Redesigning an antibody against a Roadblock/LC7 domain protein

The target was a Roadblock/LC7 domain protein from Thermaceae: MKHELDRILQTLCQALPEATGAVVASSEGLVVASYPEDLEPTRVAVMAALAHELGQRVASTLSQGNFHEATVCGEQGCVSLYSIDGGVLLAVQLPAGVNLGLVHLEARSSAYRIRQALRPSSPGF

The starting binder was an antibody Fv, a pair of heavy and light variable domains: VH: QVQLVQSGAEVKKPGASVKVSCKASGYSFTSARISWVRQAPGQGIEWMGWIILITGTTNYAQKVQGRVTMTTDRSTSTAYMDLRSLRSDDTAVYYCARGELTVTLDDISLNPLAVWGQGTTVTVSS VL: DVVMTQSPLSLPVTLGQPASISCRSSQSLYDDFFGNQLNWFQQRPGQSPRRLIYKVSKRASGVPDRFSGSGSGTDFTLKISRVEAEDVGFYYCMQSKKYPLTFGGGTKVEIK

In silico complex, binder last:
Amino acid sequence: MKHELDRILQTLCQALPEATGAVVASSEGLVVASYPEDLEPTRVAVMAALAHELGQRVASTLSQGNFHEATVCGEQGCVSLYSIDGGVLLAVQLPAGVNLGLVHLEARSSAYRIRQALRPSSPGF
Amino acid sequence: QVQLVQSGAEVKKPGASVKVSCKASGYSFTSARISWVRQAPGQGIEWMGWIILITGTTNYAQKVQGRVTMTTDRSTSTAYMDLRSLRSDDTAVYYCARGELTVTLDDISLNPLAVWGQGTTVTVSS
Amino acid sequence: DVVMTQSPLSLPVTLGQPASISCRSSQSLYDDFFGNQLNWFQQRPGQSPRRLIYKVSKRASGVPDRFSGSGSGTDFTLKISRVEAEDVGFYYCMQSKKYPLTFGGGTKVEIK
Repeated sequence: MKHELDRILQTLCQALPEATGAVVASSEGLVVASYPEDLEPTRVAVMAALAHELGQRVASTLSQGNFHEATVCGEQGCVSLYSIDGGVLLAVQLPAGVNLGLVHLEARSSAYRIRQALRPSSPGF
Repeated sequence: QVQLVQSGAEVKKPGASVKVSCKASGYSFTSARISWVRQAPGQGIEWMGWIILITGTTNYAQKVQGRVTMTTDRSTSTAYMDLRSLRSDDTAVYYCARGELTVTLDDISLNPLAVWGQGTTVTVSS
Repeated sequence: DVVMTQSPLSLPVTLGQPASISCRSSQSLYDDFFGNQLNWFQQRPGQSPRRLIYKVSKRASGVPDRFSGSGSGTDFTLKISRVEAEDVGFYYCMQSKKYPLTFGGGTKVEIK
């Protein structure tokens, strides 16, 4: 399972060569999978969980429905977050100036593949 | 509120196996990490391992490596701990516990043993 | 593994008086992101442990303010400002910086 998720993240980072890392995290801040191997994924997972909690509150309060995505940008880059399932997130780390349209396209595709890999009754678990 | 309810007490002979269940109720079972710990009579607390419920990924304490299997059934929100080749020094109360993310203005913390089950007494005797 | 050493092992105390429990780790528990990852648990007679203090000094929900924690690095203290009858039981420190998670040997608090 984790090995399959790591492979999906590797493919995502190959499609987005500017990405500096990717993490699959639980909504409670648990690292589920990460790429590359030398990434320190714990801070990303914890901050992704916090941003998800705030994003859920924003979306609910403003009647926008369930959290889907968020991008948080600073001067040196961005982190884009994608809901995979009600309890799992994909976080992608990016430098400044990247094409966010391409990032969203590739990350949503990867989020779908991760969701399929995590299904309880899927063959290949 | 998250609650963890464990299976009932077990009496086993040396060489047998025991399987303890831990059923979660309330919020967020599928995204959690469940740890197993044990406490021998009159002794301290020993960590045995954890399981990430969504992937089934495990990490076992070296002392029980090769004798323990931790599993999950997401459809029933239940984690299991199976301990094989029981010895008399495996007599203990076995607890499951889950992690928790604490999110406040002043505090972002991962707490691996935030909520505890009621415990399951396993007695191994000839 | 990180070794956790508690003292005293037994702590008889008079009702209404303060109690203090020491915990020492064999390695620093400081993490530059999470801070000092030291936890305290209370186990009343016949009950499962419950979280009392996390991150050295943060009280878990429902824990009375007579419980306080302090310390950093390798030396930590749990204090009960005025011991009550319901405080009888065992107290354990635990480090959560490295796996395996490791506990102190416990301190039995009892009313004399």

Residues are numbered sequentially along each chain shown, and binder residues are marked heavy or light. All structures and outcomes here came from computer prediction, and none was confirmed by experiment.

The site included a target loop carrying acidic E28 and hydrophobic L30, a helix presenting T42, R43, V46, M47 and L50, and a hydrophobic patch of M1, V32 and L118. At the loop, heavy R98 formed a salt bridge with target E28, while heavy L101 and heavy R33 supplied packing. Heavy V103, heavy I108, light F33 and light F34 lay against the helix, where light D32 paired with target R43. Heavy I54 and heavy T55 covered the patch, and heavy R74, a framework residue, hydrogen bonded to the backbone of target L118.

Each design was compared with the template, meaning the best design so far, which at first was the starting antibody.

The first design was heavy T55M + light F33E. The threonine, in CDR-H2, had rested on target M1, and the phenylalanine, in CDR-L1, on target R43, V46 and M47. With both changes present, the binder's hold was predicted to loosen sharply. No reliable bound structure emerged. Putting a charge against a largely hydrophobic surface may have been costly, but the longer methionine could also have been responsible.

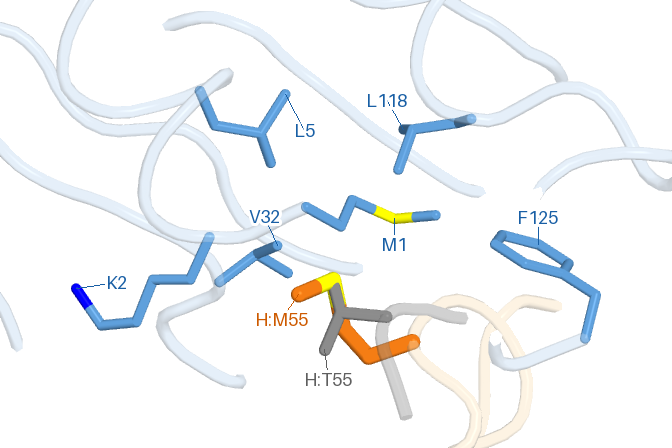
Heavy T55M is shown near target M1, V32 and L118, with the old side chain in gray, the new one in orange and target residues in blue. Throughout, dashed lines are the polar contacts of just the one model drawn; the text counts only contacts that most of the models share.

Heavy A32K replaced a CDR-H1 alanine that only grazed target L30. This change was expected to leave affinity about the same, so the template stayed. The lysine did form a salt bridge with target E28. Charged groups must shed water to pair, and that cost may have cancelled the gain.

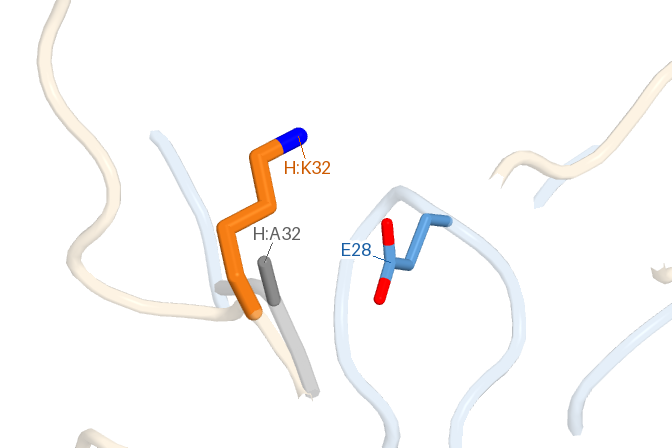
Heavy A32K is shown with target E28.

Heavy I108V shortened a CDR-H3 side chain that sat against target V46. Think of it as a neutral change for predicted binding, and one that was not kept. The valine only brushed target V46, which suggested that the original contact had contributed little.

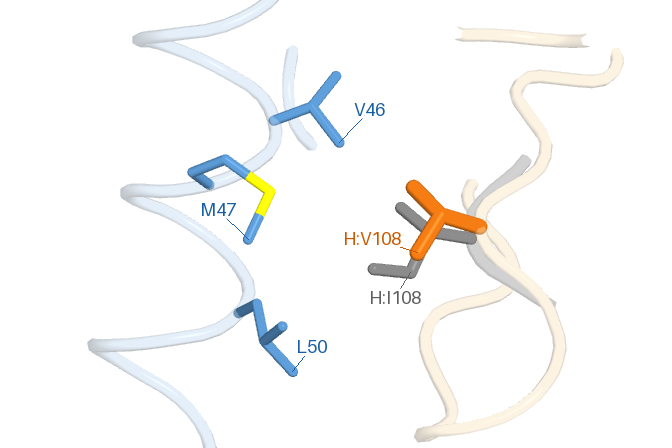
Heavy I108V is shown beside target V46, M47 and L50.

Next came heavy G99Y + light F33W. The glycine, in CDR-H3, had no consistent contact with the target, whereas the phenylalanine lay on target R43, V46 and M47. With this pair in place, the modelled hold weakened. The binder could not be placed with confidence, so there were no new contacts to interpret. Either larger ring might have crowded its surroundings.

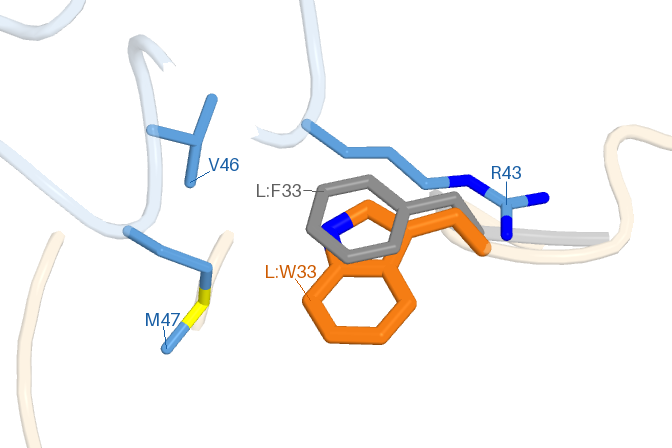
Light F33W is shown with target R43, V46 and M47.

Heavy A32S added a hydroxyl to the alanine at the edge of target L30. Affinity was expected to remain essentially intact, and the template was unchanged. The serine made only glancing contact with target E28 and L30. Together with the lysine result, this suggested a tolerant position at the rim of the interface.

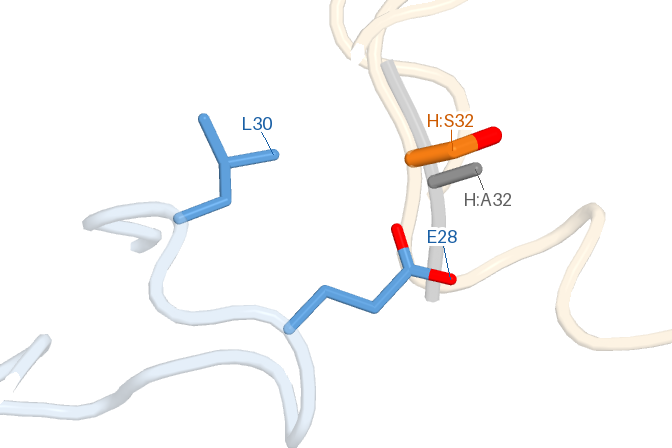
Heavy A32S is shown near target E28 and L30.

Heavy T55Y put an aromatic ring in place of the threonine that touched target M1. It amounted to a large downgrade in predicted binding. No dependable pose was found, but this time a single change was responsible. A reasonable inference was that the position had too little room for so large a side chain.

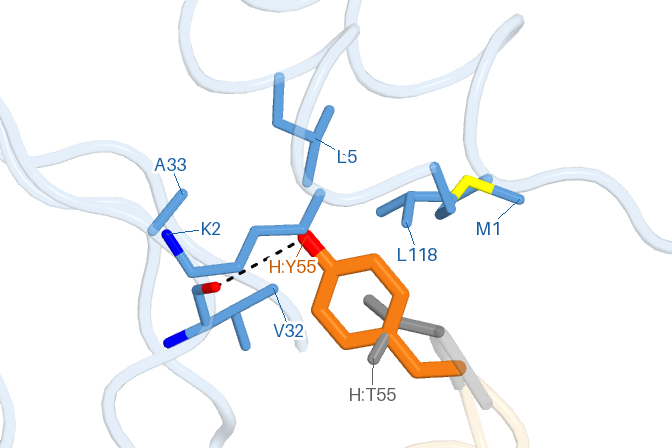
Heavy T55Y is shown among target M1, K2, L5, V32 and L118.

Heavy G99R gave a long, positively charged side chain to the CDR-H3 glycine that had lacked a stable target contact. Provided the arginine was present, the binder's hold was predicted to tighten, and this design became the template. The arginine hydrogen bonded to the backbone of target E28 and G29 and lay against L30, although heavy I108 eased away from target V46. Arginine probably suited this loop because its tip can donate hydrogen bonds to backbone carbonyls while its hydrocarbon stem covers a leucine.

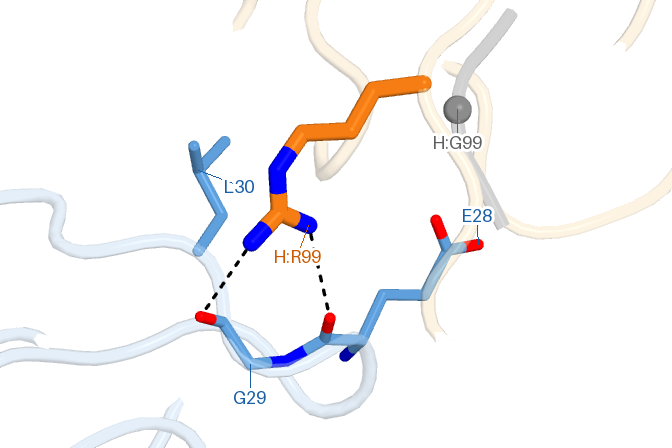
Heavy G99R is shown with target E28, G29 and L30.

Heavy R33H altered a CDR-H1 arginine that leaned on target L30. The change was expected to lower affinity and was dropped. Histidine still packed against target L30, so the contacts did not explain the loss. The arginine's reach or charge may have mattered near acidic target E28.

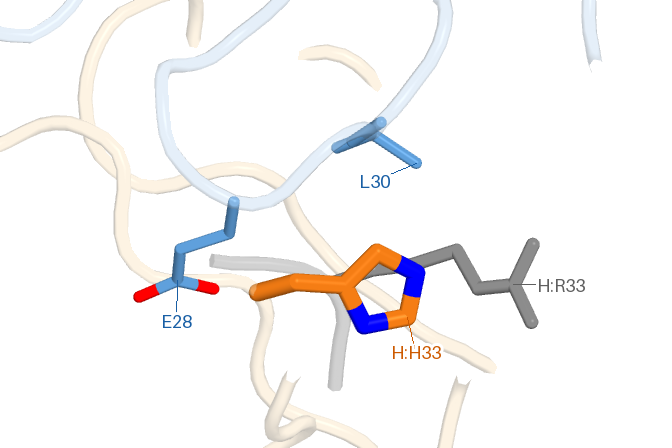
Heavy R33H is shown beside target E28 and L30.

Light F33Q exchanged the ring covering target R43, V46 and M47 for a polar amide. Think of this as a downgrade to modelled binding. Glutamine stayed against target R43 but gave up V46 and M47. Those nonpolar side chains appeared to favor the shape and hydrophobic face of phenylalanine.

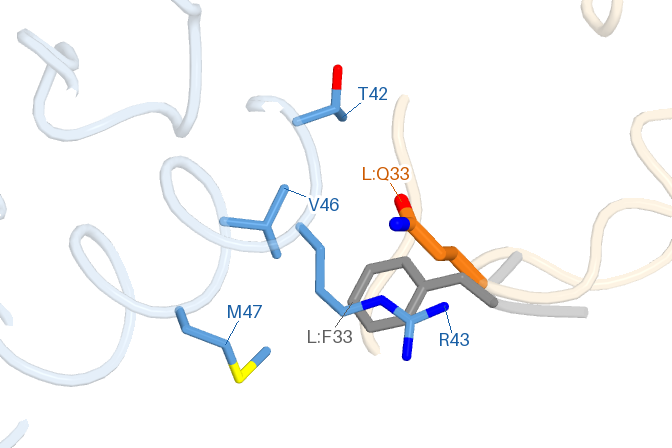
Light F33Q is shown with target T42, R43, V46 and M47.

Another design combined heavy R33Q + light F33Y + light F34V. The arginine had touched target L30, while light F33 covered target R43, V46 and M47 and its CDR-L1 neighbor, light F34, covered target T42 and V46. With all three changes present, the predicted hold was far looser. Glutamine kept the contact with target L30, but tyrosine held only target R43 and valine had no lasting contact. Heavy L110 gained a contact with target V46. Thinner light chain packing on the helix was a plausible cause, though the effect of losing the arginine could not be separated from it.

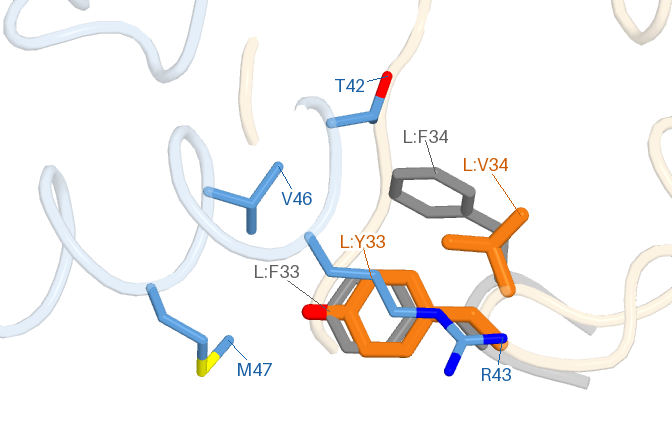
Light F33Y + light F34V are shown with target T42, R43, V46 and M47.

Heavy R33S + heavy I54V + heavy L101P changed each of the heavy chain's binding loops. In the template, the arginine met target L30, the isoleucine met target V32 and L118, and the leucine met target E28 and V46. The combination was expected to lower affinity greatly. Serine merely skimmed target L30, valine scarcely reached target L118, and proline made no steady contact. Heavy R99 also lost its hydrogen bond to target G29. The shorter side chains probably left gaps, and proline may have reshaped CDR-H3, but no single change could be blamed.

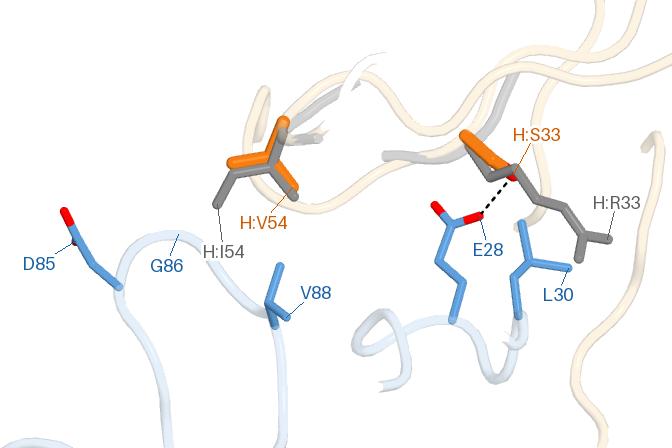
Heavy I54V + heavy R33S are shown near target E28, L30, D85, G86 and V88, with the old binder laid onto the new pose.

Heavy S31T + heavy A32S changed adjacent residues in CDR-H1. Heavy S31 had lightly touched target S26, E28, L30 and G87, and the alanine had grazed target L30. Think of the pair as an upgrade to predicted binding, and both changes joined heavy G99R in the template. The threonine made a backbone hydrogen bond with target S26 and settled against target G87, while the new serine still only grazed target L30. Since heavy A32S alone had been neutral, albeit on an earlier template, the threonine was the likelier contributor. Its extra methyl group may have filled a small space and steadied the loop.

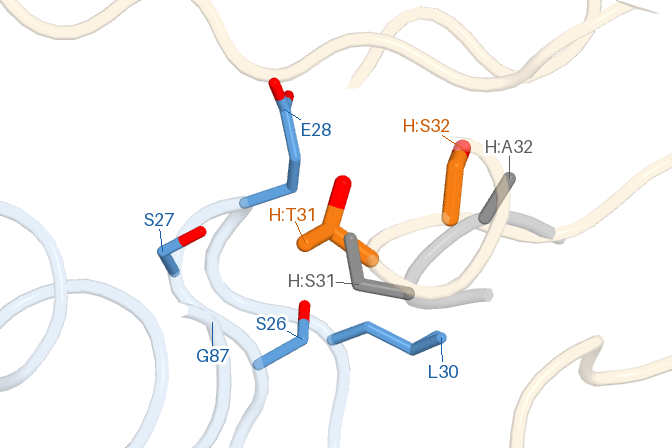
Heavy S31T + heavy A32S are shown with target S26, S27, E28, L30 and G87.

Heavy T55V + heavy E100D + heavy I108W followed. The threonine rested on target M1, and in CDR-H3 the glutamate just reached target E28 while the isoleucine brushed target V46 and M47. Provided all three changes were present, the hold was computed to tighten, and they were carried into the template. Valine packed against both target M1 and V32, tryptophan covered target V46 and M47, and aspartate remained at the fringe of target E28. Heavy T31 also gained a hydrogen bond to target E28. Better hydrophobic coverage was a likely explanation, since valine is a nonpolar match for threonine's shape and tryptophan offers a broad face, but none of these changes was tested alone.

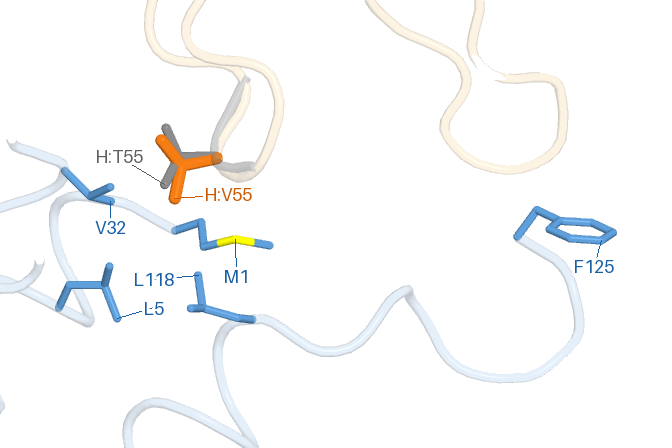
Heavy T55V is shown among target M1, L5, V32, L118 and F125.

Heavy T31N + heavy V55M + light F33L involved all three parts of the site. The threonine had hydrogen bonded with target S26 and E28 and packed against E28 and G87. The valine had touched target M1 and V32, and the phenylalanine target R43, V46 and M47. These changes were expected to reduce affinity steeply. Asparagine kept target S26 and G87 but lost E28, and leucine lost target V46. Methionine added contacts with target K2 and L5, yet heavy R74 lost its hydrogen bond to target L118 and heavy L101 came off target V46. The scattered losses apparently outweighed the extra packing, with each change's share unknown.

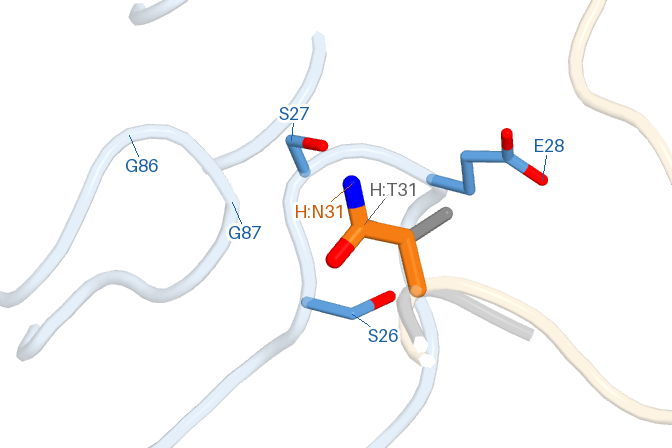
Heavy T31N is shown with target S26, S27, E28, G86 and G87.

Heavy S32T + heavy I52L + heavy L105I swapped each residue for a close relative. The serine had skimmed target E28 and L30, the CDR-H2 isoleucine had pressed against target L30, and the CDR-H3 leucine had just reached target L50. The set was a large downgrade to predicted binding, and the template stood. Heavy L52 made only faint contact with target L30, V31 and V32, and the other two positions remained marginal. Heavy V55 gained target K2, while heavy L101 lost target V46. Altered branching may have disturbed the fit, although these modest shifts did not fully explain so large a drop.

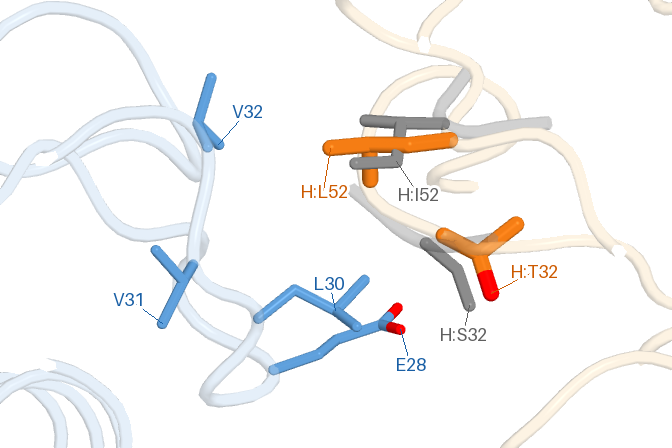
Heavy I52L + heavy S32T are shown with target E28, L30, V31 and V32.

The best design overall carried heavy S31T + heavy A32S + heavy T55V + heavy G99R + heavy E100D + heavy I108W, with the light chain unchanged. It was predicted to bind far better than the starting antibody, through a confidently modelled interface.

Its sequence was: VH: QVQLVQSGAEVKKPGASVKVSCKASGYSFTTSRISWVRQAPGQGIEWMGWIILIVGTTNYAQKVQGRVTMTTDRSTSTAYMDLRSLRSDDTAVYYCARRDLTVTLDDWSLNPLAVWGQGTTVTVSS VL: DVVMTQSPLSLPVTLGQPASISCRSSQSLYDDFFGNQLNWFQQRPGQSPRRLIYKVSKRASGVPDRFSGSGSGTDFTLKISRVEAEDVGFYYCMQSKKYPLTFGGGTKVEIK

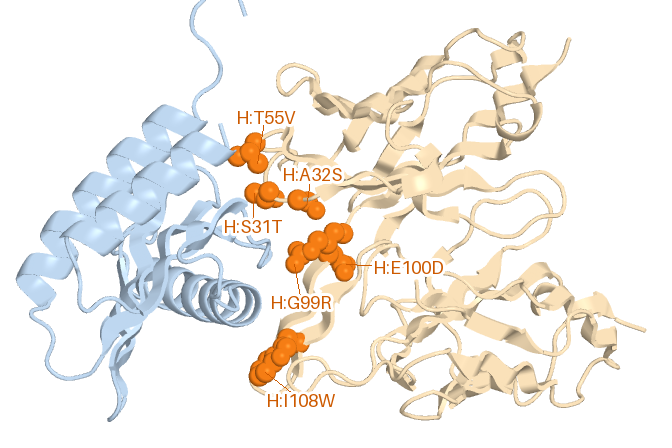
The whole final complex is shown with the target in pale blue, the binder in pale orange and the side chains that differ from the start as orange spheres.

At the target loop from S26 to L30, the predictions favored hydrogen bond donors and positive charge backed by close packing. Arginine at heavy 99 was the clearest single gain, joining the salt bridge from heavy R98 to target E28. Threonine appeared to suit heavy 31, while heavy R33 and heavy I52 covered target L30 and heavy L101 linked target E28 to V46. An extra salt bridge from heavy 32 brought no evident benefit.

On the target helix, the predictions favored broad hydrophobic side chains: phenylalanine at light 33 and light 34 and, as part of a combined change, tryptophan at heavy 108. Heavy V103 on target L50 and acidic light D32 opposite target R43 completed that surface, though neither was varied. At the patch of target M1, V32 and L118, the favored design used compact, branched residues, heavy I54 and heavy V55, with heavy R74 bonding to the target backbone.

The predictions argued against a bulky residue at heavy 55, a polar replacement for light F33 and giving up the arginine at heavy 33. They also suggested caution in shortening or rebranching several interface residues at once, even when each swap looked conservative.